# Substitutions in a minibinder directed at 2-hydroxy-3-oxopropionate reductase

The binder covered the exposed edge of a β-sheet in 2-hydroxy-3-oxopropionate reductase, together with the helices and loops on either side. One flank of this surface was largely hydrophobic, and the other was more polar.

Target sequence: MLDAPVSGAEPGAVAGTLAIMVGGDETAFEALKPVLLQMGASATRVGPLGAGNVAKLANQAIVAVNIAVLGEALVLAHRAGVDPAAVLDAIGGGLAGSNVMKAKGPMMLAGGFNPGFRVELHAKDLDNALATGHETATPLPLTAAVREMLAALSASGQDDRDHSALVSYFERLSGTELPR

Starting sequence of the 66-residue binder: SYSDQEFMEMIAEAALEALKEGLDGRIDIFFEAADGSDLDLIVGPVDDKTVTVTDDDGNVVTVEVN

Predicted structure:
């Protein structure tokens, strides 16, 4: 289910915010592009049919690893006696900052995991990324590690939570919870 | 915000217009929102009177010329 702000249909409306990746015929892409740009901030043709799916798999691998390492880092800060909210605010504008941090850091701090994107769906996407890695002789060790962390969330009944619930994996490892 | 059905209908209508300009074959589209929600679509097949849009769950929208 896609839940996103709409680029306006009205004159002067703000452009949409979706990221859009397309595989297929260039002429077909150019014909669709004006409609896609009503929905998103960008629309990029990345190659022939199927290239949009490859871009998705790369995206999902990066997002998953970023979420996992963010959760790990916030638990580290907490266990070291530093306020995770203060850390998040301090590092968000530097090289560690990301759209993942902006969207998911607040969810981890609040402990509210109503999906955005469900754990079980992200696990499915990482299975697909790992399968493509096998087919193309492309090792994905970071993706594999996070896939196992998602499996631990699934085993504890968290399939329906947002993938930012990955922070709970690291909380359990350290026997703590972020301050809430 | 748009439902997945509404997105699929918008894409199908646009692809129908592209049929008039020689659209042939299929395209795959991945959409991602800032909160991580997403939608995956296959546009096509195209025949002389219809365009089909299919999502990752098998939901289908079909539009016809005329």
């Amino acid at each position: 289910m896609l839940d996103a702000p709409v680029s306006g249909a009205e004159p002067g409306a703000v452009a949409g915010t979706l990221a859009i990746m397309v595989g297929g015929d260039e002429t077909a892409f150019e014909a669709l592009k004006p409609v896609l740009l009503q929905m998103g901030a960008s629309a990029t043709r990345v190659g022939p049919l199927g290239a949009g799916n490859v871009a998705k798999l790369a995206n999902q691998a990066i997002v998953a690893v970023n979420i996992a390492v963010l959760g790990e880092a916030l638990v580290l800060a907490h266990r070291a006696g530093v306020d995770p909210a203060a850390v998040l605010d301090a590092i968000g504008g530097g090289l560690a900052g990301s759209n993942v941090m902006k969207a998911k850091g607040p969810m981890m701090l609040a402990g509210g995991f109503n999906p955005g994107f469900r754990v079980e769906l992200h696990a499915k996407d990482l299975d697909n990324a790992l399968a493509t890695g096998h087919e193309t002789a492309t090792p994905l060790p970071l993706t594999a590690a996070v896939r196992e962390m998602l499996a631990a969330l699934s085993a504890s009944g968290q399939d329906d939570r947002d993938h930012s619930a990955l922070v709970s994996y690291f909380e359990r490892l350290s026997g703590t919870e972020l301050p809430r | 915000s748009y439902s997945d059905q509404e997105f699929m209908e918008m894409i199908a209508e646009a692809a129908l217009e592209a049929l008039k300009e020689g659209l042939d074959g299929r395209i795959d589209i991945f959409f991602e929102a800032a909160d991580g929600s997403d939608l995956d679509l296959i546009v096509g097949p195209v025949d002389d009177k219809t365009v089909t849009v299919t999502d990752d769950d098998g939901n289908v929208v079909t539009v016809e010329v005329n």

In the starting design, the binder's first strand paired with the sheet edge through backbone hydrogen bonds to target Ala19, Met21 and Gly23, while its first helix lay against target Val35 and Met39. All structures and effects described here were computed, by comparing predicted complexes, and none was measured. Each mutant was compared with its parent sequence, the best design available at that point.

(1) The substitution p.Ile29Tyr altered a residue of the binder's first strand that had rested against target Val22. With it, the predicted hold of the binder on the target loosened greatly, and Ile29 was retained. The mutant could not be placed on the target with confidence, so its contacts offered no explanation. A tyrosine may have been too bulky or polar for the hydrophobic space beside the paired strands.

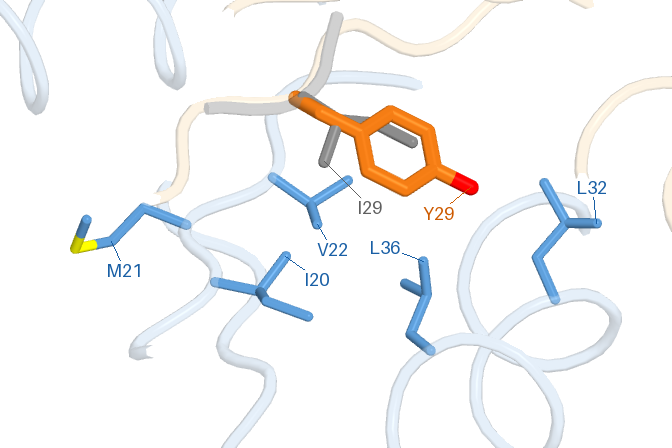
Binder p.Ile29Tyr, with the old side chain in gray, the new one in orange, and target Ile20, Met21, Val22, Leu32 and Leu36 in blue. Here and below, any dashes link polar atoms that lie close in one sampled model; some don't hold up in repeat predictions, and the text doesn't count them.

(2) In the first helix, p.Phe7Ile replaced a ring that had contacted target Leu2, Leu18 and Met39. The substitution pushed predicted binding upward, and the mutant became the parent sequence. Ile7 kept only the Met39 contact, and binder Leu39 also parted from target Leu2. However, binder Tyr2 now reached target Met39, and binder Ile11 reached target Leu36. The smaller side chain probably let its neighbours settle more closely against the target helix.

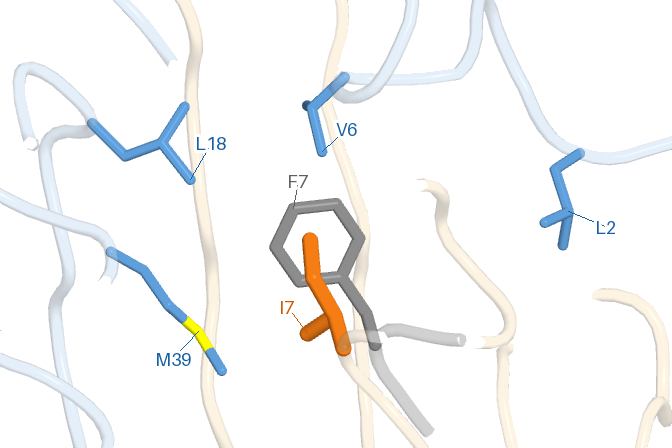
Binder p.Phe7Ile beside target Leu2, Val6, Leu18 and Met39.

(3) In the second strand, p.Gly36Met added a side chain where glycine had only grazed target Phe117. This mutant was expected to bind far less avidly than the parent sequence and was set aside. No reliable arrangement of the complex emerged. The position may have lacked room for a large side chain, or required a backbone conformation that glycine adopts most easily.

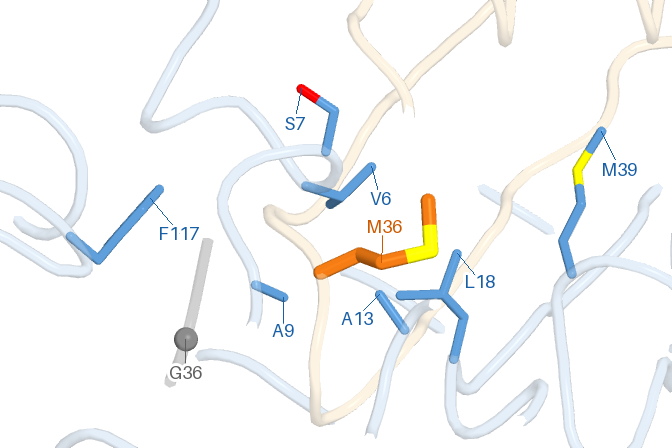
Binder p.Gly36Met, superimposed on the parent's pose, with target Val6, Ser7, Ala9, Leu18 and Phe117.

(4) The substitution p.Phe30Ile removed a first-strand ring that had lain against target Met21, Lys56 and Asn59. The resulting complex was predicted to be much looser than that of the parent sequence, so Phe30 stayed. Ile30 preserved the backbone pairing and the contacts with target Met21 and Lys56, but met Gly52 and Asn53 in place of Asn59. Among other adjustments, binder Asp38 left target Phe117 for a salt bridge with target Lys56. A short, branched side chain apparently could not cover this surface as the flat ring had.

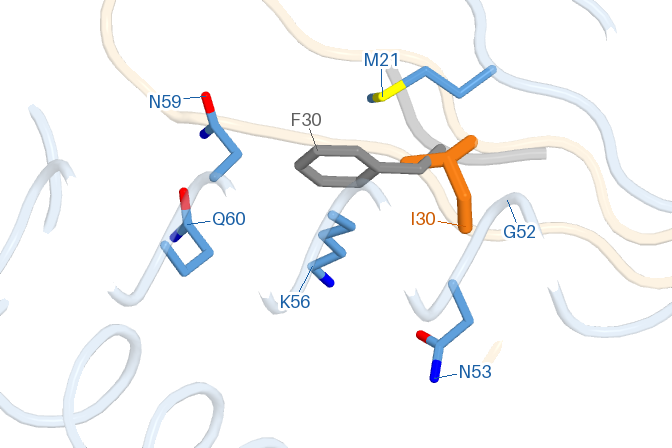
Binder p.Phe30Ile among target Met21, Gly52, Asn53, Lys56 and Asn59.

(5) In the first helix, p.Ala14Met lengthened a side chain that had touched target Val35. Modelled engagement of the target was reduced relative to the parent sequence, and the substitution was dropped. Met14 reached target Leu32 as well as Val35, so the contacts alone did not account for the decline. Alanine may simply have suited the close approach of the two helices better.

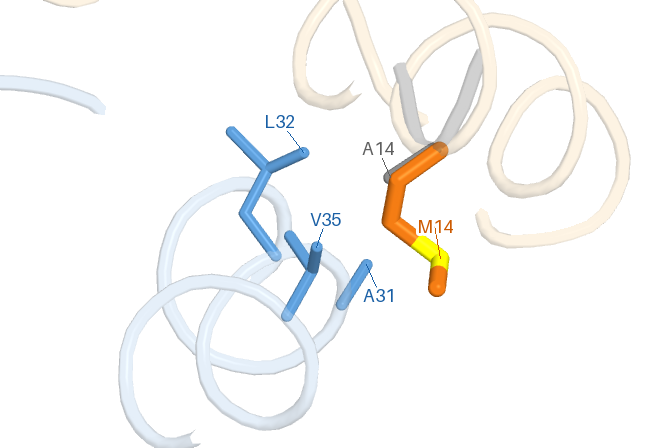
Binder p.Ala14Met facing target Ala31, Leu32 and Val35.

(6) The loop substitution p.Asp56Pro changed a residue that, in this parent, had made only marginal contact with target Lys56. With proline, the binder's computed hold on the target slackened, and the aspartate was kept. Pro56 had no persistent partner on the target. Possible causes were the constraint that proline places on a loop and the loss of a negative charge near the lysine.

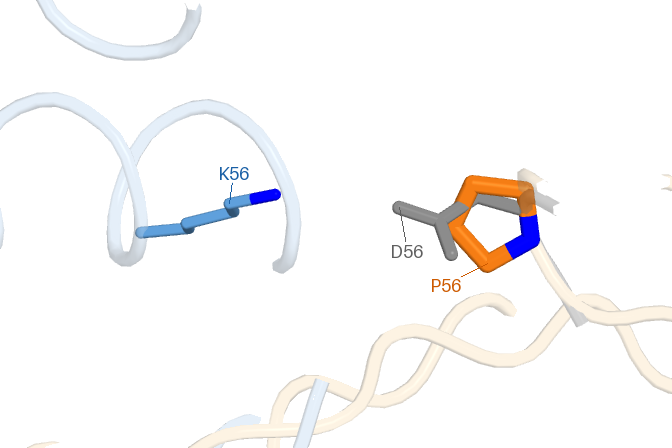
Binder p.Asp56Pro near target Lys56.

(7) In the first strand, p.Ile27Phe enlarged a residue that had contacted only target Ala28. The change moved predicted binding upward and was carried into the parent sequence. Phe27 lay against target Val22, Ala28, Phe29 and Leu32. Nearby, binder Leu23 and Asp24 gained contact with target Thr27 and Asp25, respectively, while binder Asp28 lost contact with target Leu49. The ring probably filled a hydrophobic recess between the target's strand and helix that isoleucine had left open.

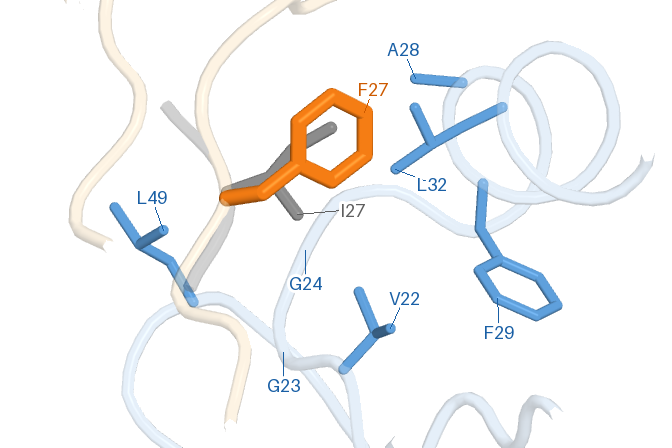
Binder p.Ile27Phe with target Val22, Ala28, Phe29 and Leu32.

(8) This mutant combined p.Gly25Val, p.Phe31Met and p.Asp38Thr. Binder Gly25, in a loop, had made no lasting contact, whereas Phe31, in the first strand, had touched target Leu18, Ile20, Leu36 and Met39. Binder Asp38, in the second strand, had hydrogen-bonded to the backbone of target Met1 and Leu2, contacted Phe117 and sat near the like charge of Asp125. The mutant was expected to bind more avidly than the parent sequence, which it replaced. Val25 remained off the interface, Met31 kept the ring's partners except Leu36, and Thr38 kept only Phe117. Relief of repulsion from target Asp125 or a more adaptable fit by methionine may have helped, although binder Asp24 now lay near the like charge of target Asp25. No single substitution could be credited.

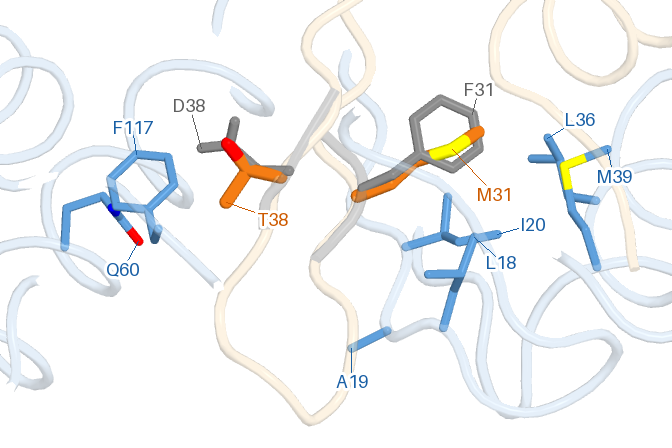
Binder p.Phe31Met and p.Asp38Thr with target Leu18, Ile20, Leu36, Met39 and Phe117.

(9) The substitutions p.Ser1Phe, p.Asp4Leu and p.Gly36Tyr were made together. The binder's N-terminal Ser1 had brushed target Ala13, its helical Asp4 had lacked a stable partner, and its Gly36 had lightly touched target Phe117. The complex was predicted to be far looser than that of the parent sequence, and none of the changes was kept. The binder's position was too uncertain for contacts to be assigned. Given the result for p.Gly36Met, the tyrosine was a plausible cause, but its effect was not isolated.

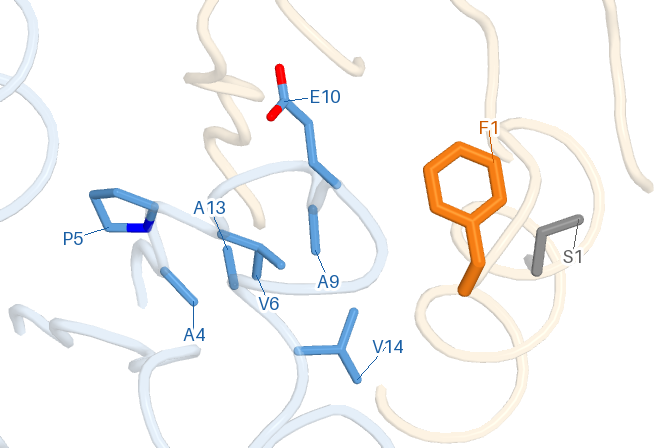
Binder p.Ser1Phe near target Pro5, Val6, Ala13 and Val14.

(10) The substitution p.Asp35Asn neutralized a loop residue that had contacted target Gly116 and formed a backbone hydrogen bond to target Lys104. Computed engagement was comparable to that of the parent sequence, which was retained. Asn35 kept the hydrogen bond but not the Gly116 contact. The charge seemed to matter little, as would suit an interaction made through the backbone.

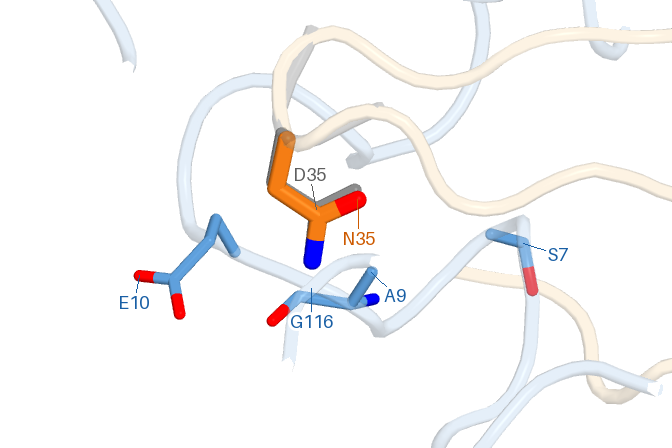
Binder p.Asp35Asn with target Ser7, Ala9, Glu10 and Gly116.

(11) This mutant carried p.Phe30Leu, p.Met31Val and p.Ala34Arg. Binder Phe30 had covered target Met21, Lys56 and Asn59, binder Met31 had met target Leu18, Ile20 and Met39, and binder Ala34, in the following loop, had just reached target Ala103. With these substitutions, the predicted hold on the target weakened sharply, and the parent sequence stood. Leu30 lost Asn59 and Val31 lost Met39, while Arg34 touched target Thr17 and hydrogen-bonded to target Asn99. Shortening the strand side chains probably cost more than any new contacts returned. The loss of Asn59 echoed p.Phe30Ile, although the individual effects could not be separated.

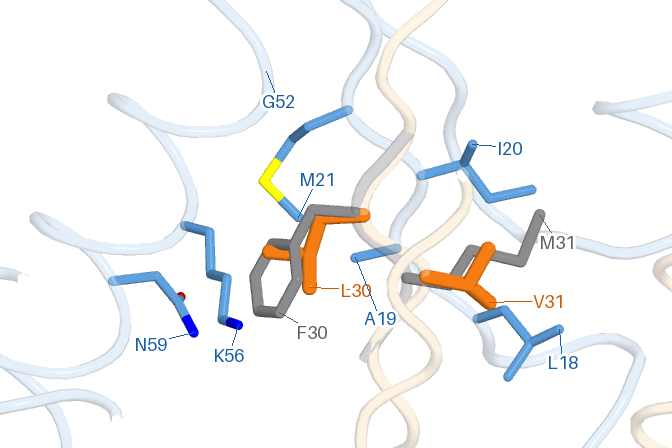
Binder p.Phe30Leu and p.Met31Val with target Leu18, Ile20, Met21, Lys56 and Asn59.

(12) In the first helix, p.Leu16Lys placed a charge at a position that had made no sustained contact with the target. The mutant was expected to bind about as avidly as the parent sequence and was not adopted. Lys16 likewise found no partner, and binder Leu23 lost its contact with target Thr27. The position presumably tolerated the change because it faced away from the interface.

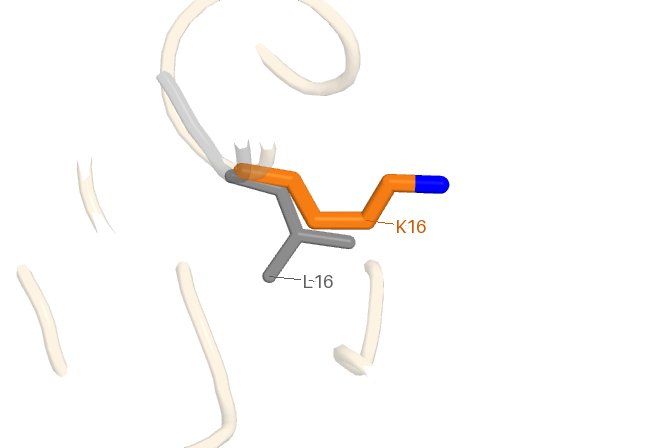
Binder p.Leu16Lys, with no target residue near enough to be drawn.

(13) Further along that helix, p.Ala18Ile enlarged a residue that had scarcely reached target Ala31. The modelled complex was about as tight as that of the parent sequence, so Ala18 remained. Ile18 contacted target Ala28, Ala31 and Leu32, yet this brought no evident benefit. It may have added little to a patch already partly covered by binder Phe27.

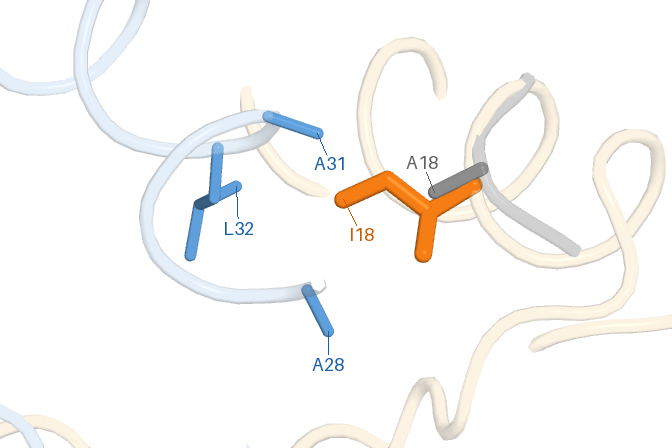
Binder p.Ala18Ile facing target Ala28, Ala31 and Leu32.

(14) The substitutions p.Tyr2Phe, p.Asp40Ser and p.Asp56Ser were introduced together. Binder Tyr2 had rested on target Ala15 and Met39, while binder Asp40, in the second strand, and Asp56 had each formed a salt bridge with target Lys56. The combination pushed predicted binding in neither direction and was not carried forward. Phe2 kept the tyrosine's contacts, Ser40 hydrogen-bonded to the lysine, and Ser56 made no consistent contact. Unless opposing effects cancelled, the tyrosine hydroxyl and the salt bridges were dispensable. This suggested that the cost of p.Asp56Pro had come more from proline than from the lost charge.

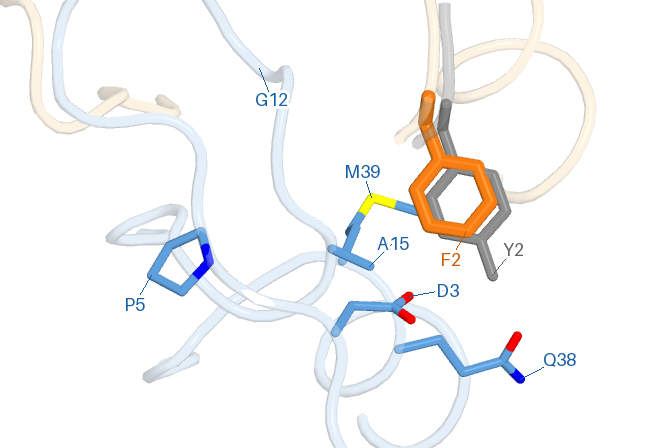
Binder p.Tyr2Phe with target Gly12, Ala15, Gln38 and Met39.

(15) At the N terminus, p.Ser1Leu replaced a serine that had been in glancing contact with target Ala13. Predicted engagement was similar to that of the parent sequence, which was again retained. Leu1 lay against target Val14, but a contact made by a presumably mobile chain end may have been worth little.

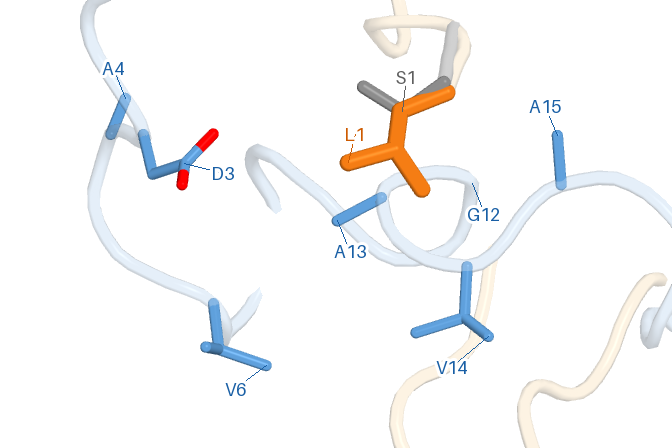
Binder p.Ser1Leu near target Gly12, Ala13, Val14 and Ala15.

The best design overall was mutant 8, which differed from the start by p.Phe7Ile, p.Gly25Val, p.Ile27Phe, p.Phe31Met and p.Asp38Thr. Its interface was modelled with confidence, and its predicted binding was far better than that of the starting design.

Final sequence: SYSDQEIMEMIAEAALEALKEGLDVRFDIFMEAADGSTLDLIVGPVDDKTVTVTDDDGNVVTVEVN

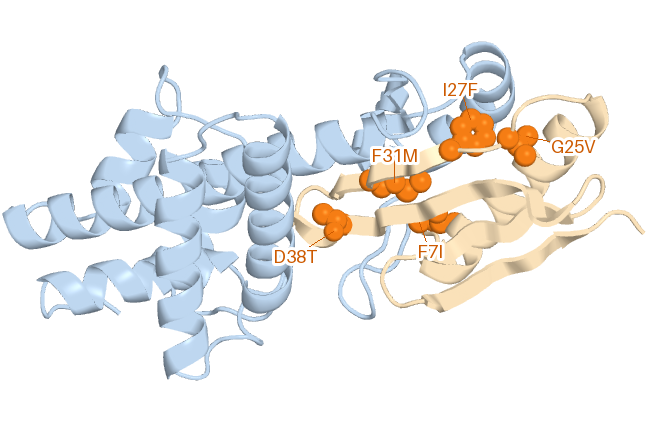
The whole final complex, with the target in pale blue, the binder in pale orange, and side chains that differ from the start as orange spheres.

Taken together, the predictions favored a binder whose first strand paired with target Gly23, Met21 and Ala19 through the backbones of Asp28, Phe30 and Glu32. Side-chain shape mattered along this strand. Phenylalanine was preferred at binder position 27, in the recess around target Val22 and Leu32, and at position 30, across target Met21, Lys56 and Asn59. Isoleucine was strongly preferred to tyrosine at position 29, and the best design had a hydrophobic residue at position 31 long enough to reach target Met39. On the binder's helix, the smaller Ile7 and Ala14 were favored against target Met39 and Val35. A neutral Thr38 beside target Phe117 was supported only in combination with other changes.

The predictions argued against large side chains at binder positions 14 and 36, loss of the ring at position 30, and proline at position 56. Extra hydrophobic contact at positions 1 and 18, and altered charge at positions 16 and 35, left predicted binding essentially unchanged.